Target, the small subunit of molybdopterin converting factor from Chloracidobacterium: MAVTIELSSVYLPLTDNQRAVTVEATTVGEALRKLTEKYTKLSKEIYNGRGLRQPSVSIYVNSRDINTLDDINTRLENGDVVTVVPSVGWKRPYGTI

Starting binder, a nanobody: ELQLVESGGGLVQAGGSLTVSCAASGDVSSIFYMGWSRQAPGKERELVAEIFRTGVIFYADTVKGRFTISRDNAKNTLYLQMNSLKPEDTAMYYCAAVEARWSGTGTVHWGQGTQVTVSG

The target site includes strand residues Glu6, Ala20, Tyr60, Thr83 and Val85, helical Ser9, and loop residues Ser8, Arg19 and Asn62. The binder meets it mainly through its three binding loops, CDR1, CDR2 and CDR3. Numbering is sequential along each chain, not an antibody scheme, and all substitutions are in the binder. Nothing here is measured experimentally; structures and binding effects are computational predictions.

## Round 1

Q: Does p.Val98Ala + p.Ala100Arg compromise predicted recognition of the target?

A: No, predicted recognition improves greatly over the start. In CDR3, Ala100 has no stable contact, whereas the longer Arg100 reaches target Thr4 and hydrogen-bonds to target Thr22. Shrinking Val98 leaves it only grazing target Arg19. The binder also shifts, losing its Arg53 salt bridge to target Glu6 and a backbone hydrogen bond to target Ala20. Neither substitution can be credited alone, and both carry forward.

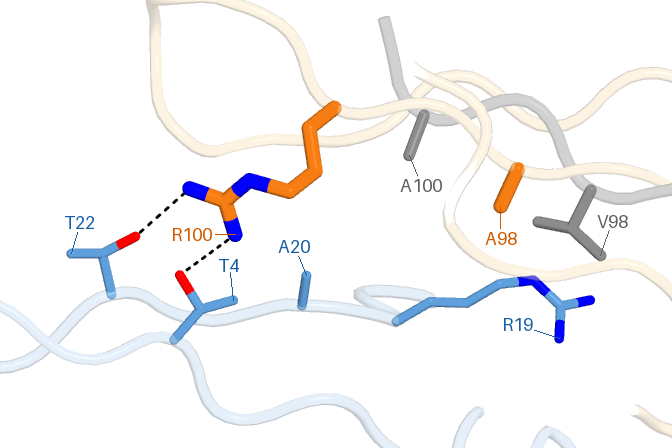
p.Val98Ala + p.Ala100Arg near target Thr4, Arg19 and Thr22, with old side chains gray, new ones orange and target residues blue. The close-ups each come from a single predicted structure, whose polar contacts are dashed; a bond that most other predictions lack is treated as absent in the text.

## Round 2

Q: Is p.Tyr33Trp + p.Thr105Val predicted to hold the target more firmly than the best design so far?

A: Yes, more firmly in the prediction, and both are kept. In CDR1, Tyr33 hydrogen-bonds to target Ser9 and Arg19; Trp33 retains only the packing against that arginine, which its broader ring may suit. Binder position 105 just brushes target Gln18 either way. Binder Arg100 also gains a salt bridge to target Glu6, so the source of the improvement is uncertain.

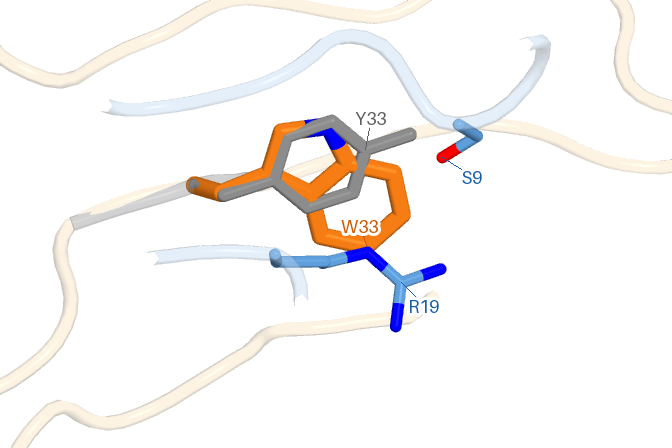
p.Tyr33Trp beside target Ser9 and Arg19.

## Round 3

Q: Does p.Trp33Tyr + p.Gly104Thr lose or gain predicted affinity?

A: It loses predicted affinity and is set aside. Tyr33 keeps the packing against target Arg19 and adds a hydrogen bond, while CDR3 position 104 has no lasting contact before or after. Together with round 2, this suggests a preference for tryptophan, although neither round isolates it.

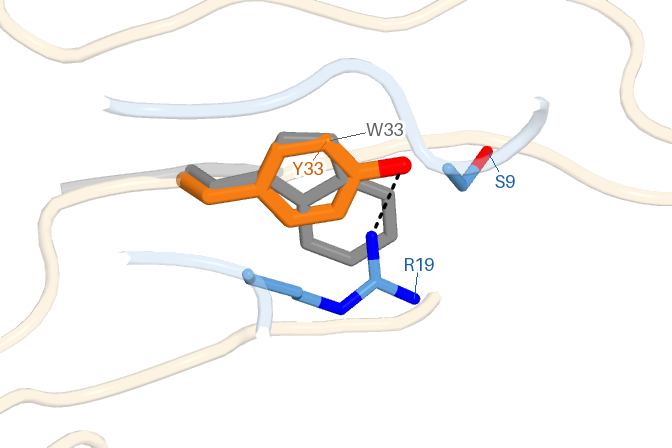
p.Trp33Tyr beside target Ser9 and Arg19.

## Round 4

Q: Is p.Phe32Asn a favourable change for predicted binding?

A: No, it is predicted to be very unfavourable. In CDR1, Phe32 lies against target Glu6, Arg19 and Ala20, whereas Asn32 offers only a hydrogen bond to that glutamate. A small polar group probably cannot replace the ring's broad packing surface. Phe32 stays.

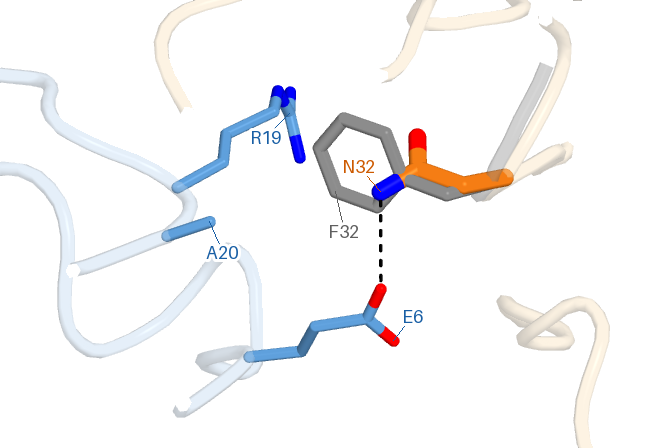
p.Phe32Asn with target Glu6, Arg19 and Ala20.

## Round 5

Q: Tighter or looser predicted binding after p.Gly106Glu?

A: Tighter, as computed, and the substitution carries forward. Gly106 in CDR3 merely skims target Gln18. Glu106 rests against target Arg19, hydrogen-bonds to its backbone and forms a salt bridge with its positive side chain. This pairing plausibly outweighs the loss of two contacts, binder Arg100's salt bridge to target Glu6 and binder Phe52's packing against target Val85.

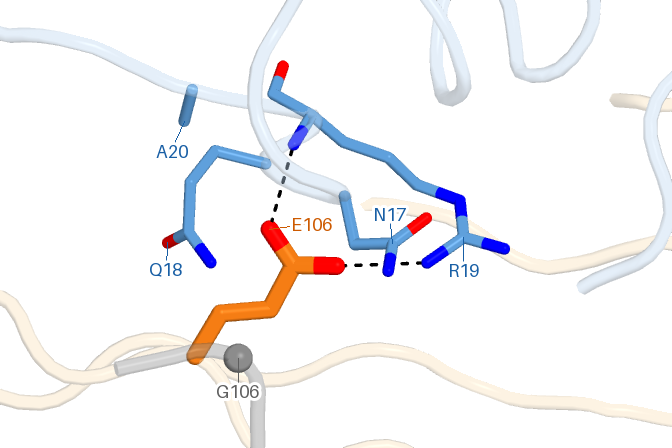
p.Gly106Glu with target Gln18, Arg19 and Ala20.

## Round 6

Q: Claim: p.Phe58Ser is predicted to bind better than the best design so far. Agree or disagree?

A: Disagree; predicted binding is about equal, and Phe58 stays. This CDR2 ring covers target Val10, Val85 and Pro86, while Ser58 touches target Val85 and Trp90. Binder Leu47 and Glu50 also pick up that tryptophan, perhaps compensating for the missing ring.

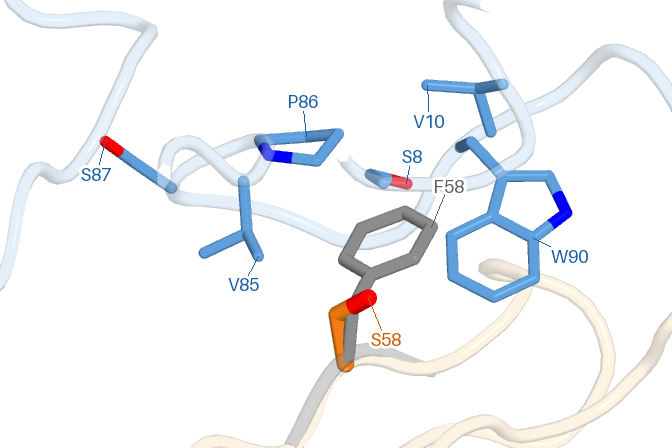
p.Phe58Ser among target Val10, Val85, Pro86 and Trp90.

## Round 7

Q: Does p.Glu50His + p.Val56Lys compromise predicted recognition?

A: Yes, predicted recognition is severely compromised. In CDR2, Glu50 hydrogen-bonds to target Ser8 and Ser9, and Val56 nestles against target Tyr60, Thr83 and Val85. The variant cannot be placed reliably, so its contacts are unknown. Histidine may break the serine bonds, and charged lysine may fit poorly on a largely nonpolar patch. Neither is kept.

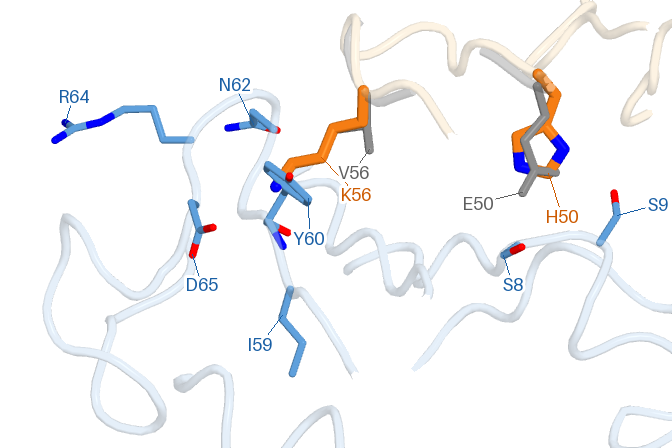
p.Glu50His + p.Val56Lys laid onto the earlier design's pose, near target Ser8, Ser9 and Tyr60.

## Round 8

Q: Is the target expected to be bound more firmly after p.Trp33Glu + p.Ala98Tyr?

A: No, less firmly by prediction, so both are dropped. Glu33 adds a salt bridge to target Arg19 where Trp33 only packs, and Tyr98 presses against the arginine that Ala98 hardly reaches. However, binder Glu106 loses its own bridge to it. The new side chains may compete for a partner that is already well served.

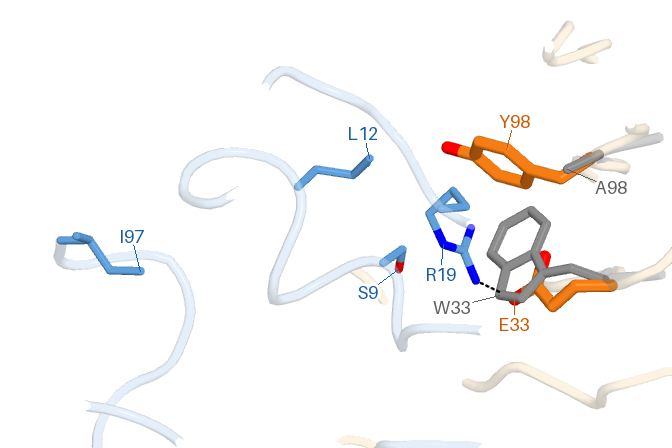
p.Trp33Glu + p.Ala98Tyr with target Ser9, Leu12, Arg19 and Ile97.

## Round 9

Q: Does p.Thr54Asp + p.Phe58Trp gain or lose computed affinity?

A: It loses computed affinity and is not kept. Thr54 in CDR2 touches target Asn62 and Val81 and hydrogen-bonds to the asparagine's backbone. Asp54 bonds instead to target Ser63 and Thr83, but brings negative charge near target Glu6. Trp58 retains Phe58's contacts with target Val10 and Pro86, but not Val85. Repulsion, altered packing or both could be responsible.

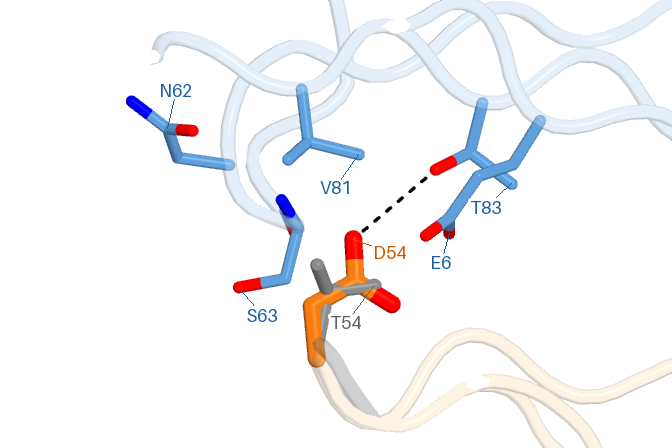
p.Thr54Asp with target Glu6, Asn62, Ser63 and Thr83.

## Round 10

Q: Is p.Glu50Tyr + p.Glu106Ser favourable for modelled binding?

A: No, it is modelled as highly unfavourable, and both glutamates stay. No dependable pose emerges. Bulky Tyr50 probably cannot reproduce Glu50's bonds to target Ser8 and Ser9, and neutral Ser106 cannot form a salt bridge with target Arg19.

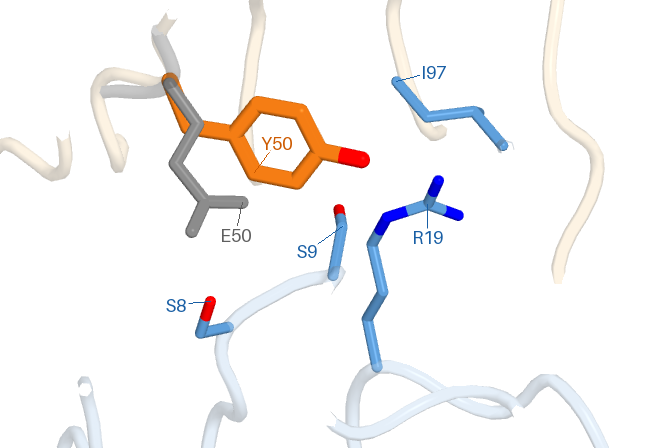
p.Glu50Tyr overlaid on the earlier design's pose, near target Ser8, Ser9 and Arg19.

## Round 11

Q: Tighter or looser predicted binding after p.Thr54Asp alone?

A: Looser, the prediction says, so Thr54 stays. Aspartate again trades target Asn62 and Val81 for Ser63 and sits near target Glu6. This substitution is therefore harmful even without its round 9 partner, plausibly because like charges repel.

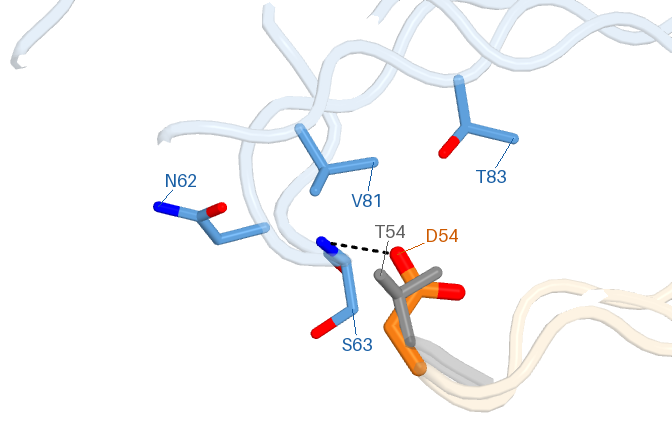
p.Thr54Asp with target Asn62, Ser63, Val81 and Thr83.

## Round 12

Q: Claim: p.Glu50Met is predicted to improve on the best design so far. Agree or disagree?

A: Disagree; it is predicted to bind far worse and is discarded. This single change leaves no trustworthy pose. Methionine is roughly as long as glutamate but lacks its carboxylate, suggesting that the hydrogen bonds to target Ser8 and Ser9, including the latter's backbone, matter more than filling space.

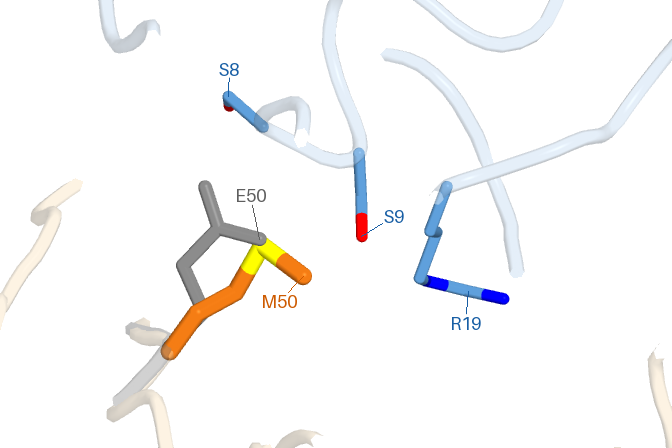
p.Glu50Met placed on the earlier design's pose, with target Ser8, Ser9 and Arg19.

## Round 13

Q: Does p.Ala96Tyr + p.Glu106Trp compromise computed recognition?

A: Yes, computed recognition suffers greatly, and neither is kept. The variant's placement is uncertain. Trp106 removes the charge that pairs with target Arg19. Ala96, at the base of CDR3, has no regular target contact, but a large tyrosine there might disturb the loop.

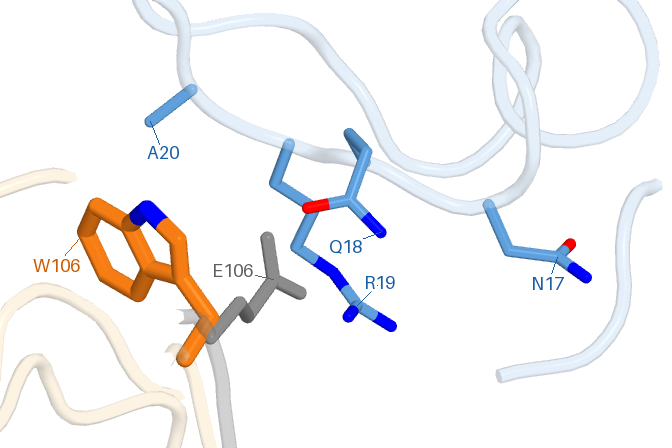
p.Glu106Trp laid onto the earlier design's pose, beside target Gln18, Arg19 and Ala20.

## Round 14

Q: Is p.Phe52His + p.Val56Leu predicted to grip the target more firmly?

A: No, the predicted grip is much less firm, and both are dropped. Phe52 in CDR2 sits against target Glu6, Leu7 and Thr83, and binder Val56 shares that threonine. The new contacts cannot be established. A smaller, more polar ring and a longer aliphatic neighbour may spoil a close fit.

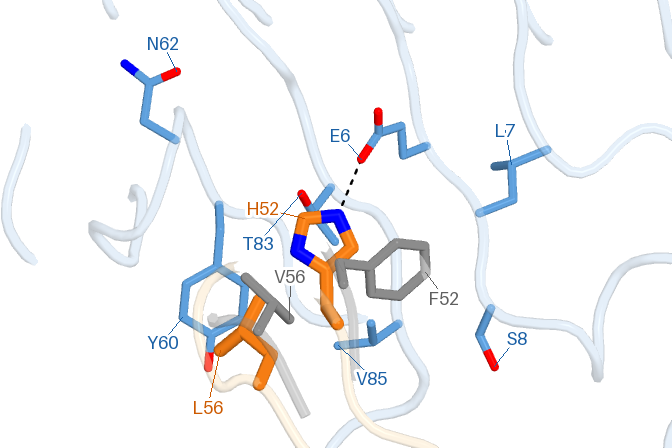
p.Phe52His + p.Val56Leu with target Glu6, Leu7, Tyr60 and Thr83.

## Round 15

Q: Does p.Glu50Arg + p.Phe52Tyr lose or gain expected affinity?

A: It loses much of its expected affinity and is set aside. Without a reliable pose, only chemistry offers clues. Arg50 puts a hydrogen-bond donor where an acceptor faces target Ser8 and Ser9, and Tyr52 adds a hydroxyl to a ring packed against target Leu7. Losing Glu50 could suffice, so the tyrosine's effect is unknown.

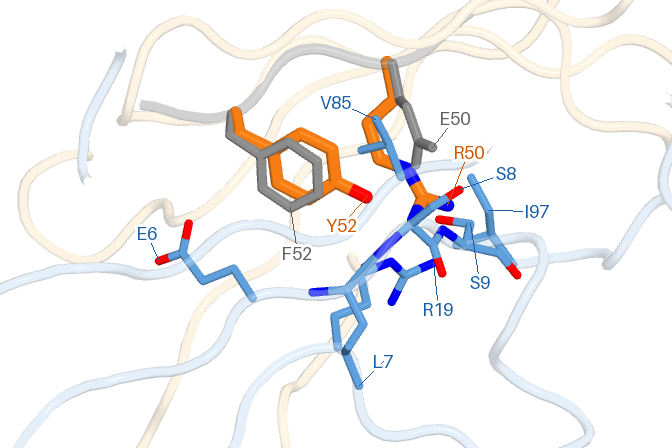
p.Glu50Arg + p.Phe52Tyr overlaid on the earlier design's pose, with target Glu6, Leu7, Ser8 and Ser9.

## Round 16

Q: Is p.Phe52Lys + p.Arg100Ile a favourable change for predicted binding?

A: No, the prediction is strongly unfavourable, and neither carries forward. No convincing pose is found. Lys52 removes the flat ring lying against target Glu6, Leu7 and Thr83, while Ile100's side chain cannot replace Arg100's hydrogen bond to target Thr22. Either loss may contribute.

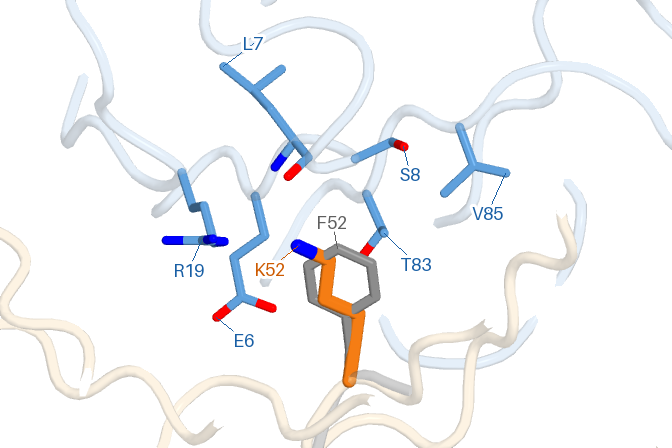
p.Phe52Lys placed on the earlier design's pose, near target Glu6, Leu7 and Thr83.

## Round 17

Q: Tighter or looser modelled binding after p.Glu50His + p.Arg100Lys?

A: Far looser as modelled, so both are discarded. The variant's contacts are unresolved. Lysine keeps Arg100's charge but may not match its fit along target Ala20, Val21 and Thr22. Given round 12, losing Glu50's bonds to the target serines is a likely cause, though it is not isolated here.

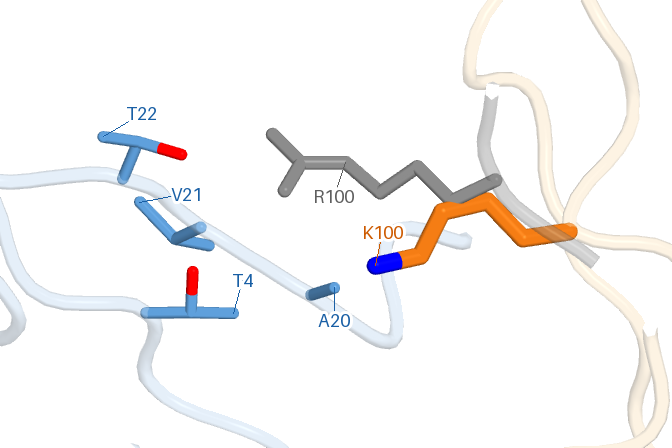
p.Arg100Lys with target Thr4, Ala20, Val21 and Thr22.

## Round 18

Q: Claim: p.Phe32Trp + p.Glu106His is a better predicted binder than the best design so far. Agree or disagree?

A: Disagree; predicted binding is worse, and neither is kept. Trp32 touches the same target residues as Phe32. His106 rests on target Ala20, giving up Glu106's salt bridge and hydrogen bond to target Arg19, and binder Arg100 loses its bond to target Thr22. These CDR3 losses may explain the decline, though a cost from Trp32 remains possible.

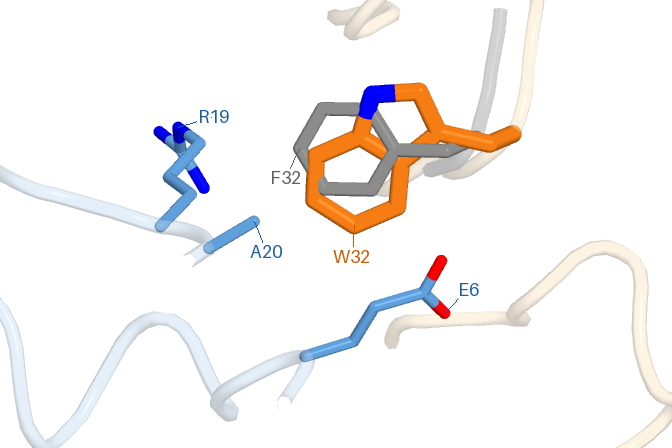
p.Phe32Trp with target Glu6, Arg19 and Ala20.

## Round 19

Q: Does p.Glu50Val compromise predicted recognition?

A: Yes, predicted recognition is badly compromised, and Glu50 stays. The variant has no credible pose. Valine's short, nonpolar side chain cannot hydrogen-bond to target Ser8 and Ser9, which again suggests that the carboxylate anchors the binder.

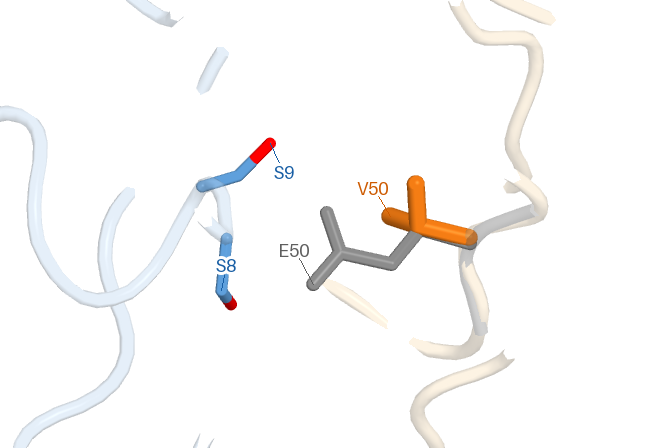
p.Glu50Val laid onto the earlier design's pose, beside target Ser8 and Ser9.

## What the target wants

The best design overall comes from round 5 and carries p.Tyr33Trp + p.Val98Ala + p.Ala100Arg + p.Thr105Val + p.Gly106Glu. It is predicted to bind far better than the start, with a confidently modelled interface.

Its sequence: ELQLVESGGGLVQAGGSLTVSCAASGDVSSIFWMGWSRQAPGKERELVAEIFRTGVIFYADTVKGRFTISRDNAKNTLYLQMNSLKPEDTAMYYCAAAERRWSGVETVHWGQGTQVTVSG

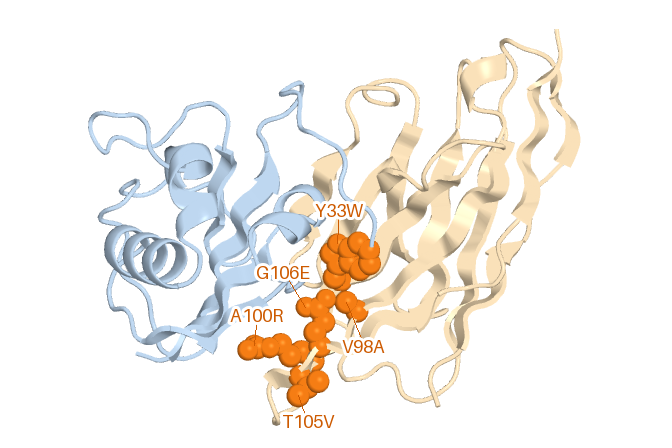
The final complex, with the target pale blue, the binder pale orange and side chains that differ from the start as orange spheres.

Single substitutions give the clearest guidance. The predictions favour binder Glu50 to hydrogen-bond with target Ser8 and Ser9, an aromatic binder Phe32 across target Glu6, Arg19 and Ala20, and an acidic binder Glu106 to pair with that arginine. They also prefer neutral threonine to aspartate at binder position 54, while position 58 tolerates serine.

Paired substitutions more tentatively favour the broad ring of binder Trp33 against target Arg19, the long, polar binder Arg100 reaching target Thr22, and nonpolar binder Phe52 and Val56 around target Thr83.

The predictions argue most consistently against replacing binder Glu50, since every variant lacking it fares far worse. They also discourage losing the ring at binder position 32, placing an acid at position 54 and, less certainly, crowding target Arg19 at the expense of its existing salt bridge.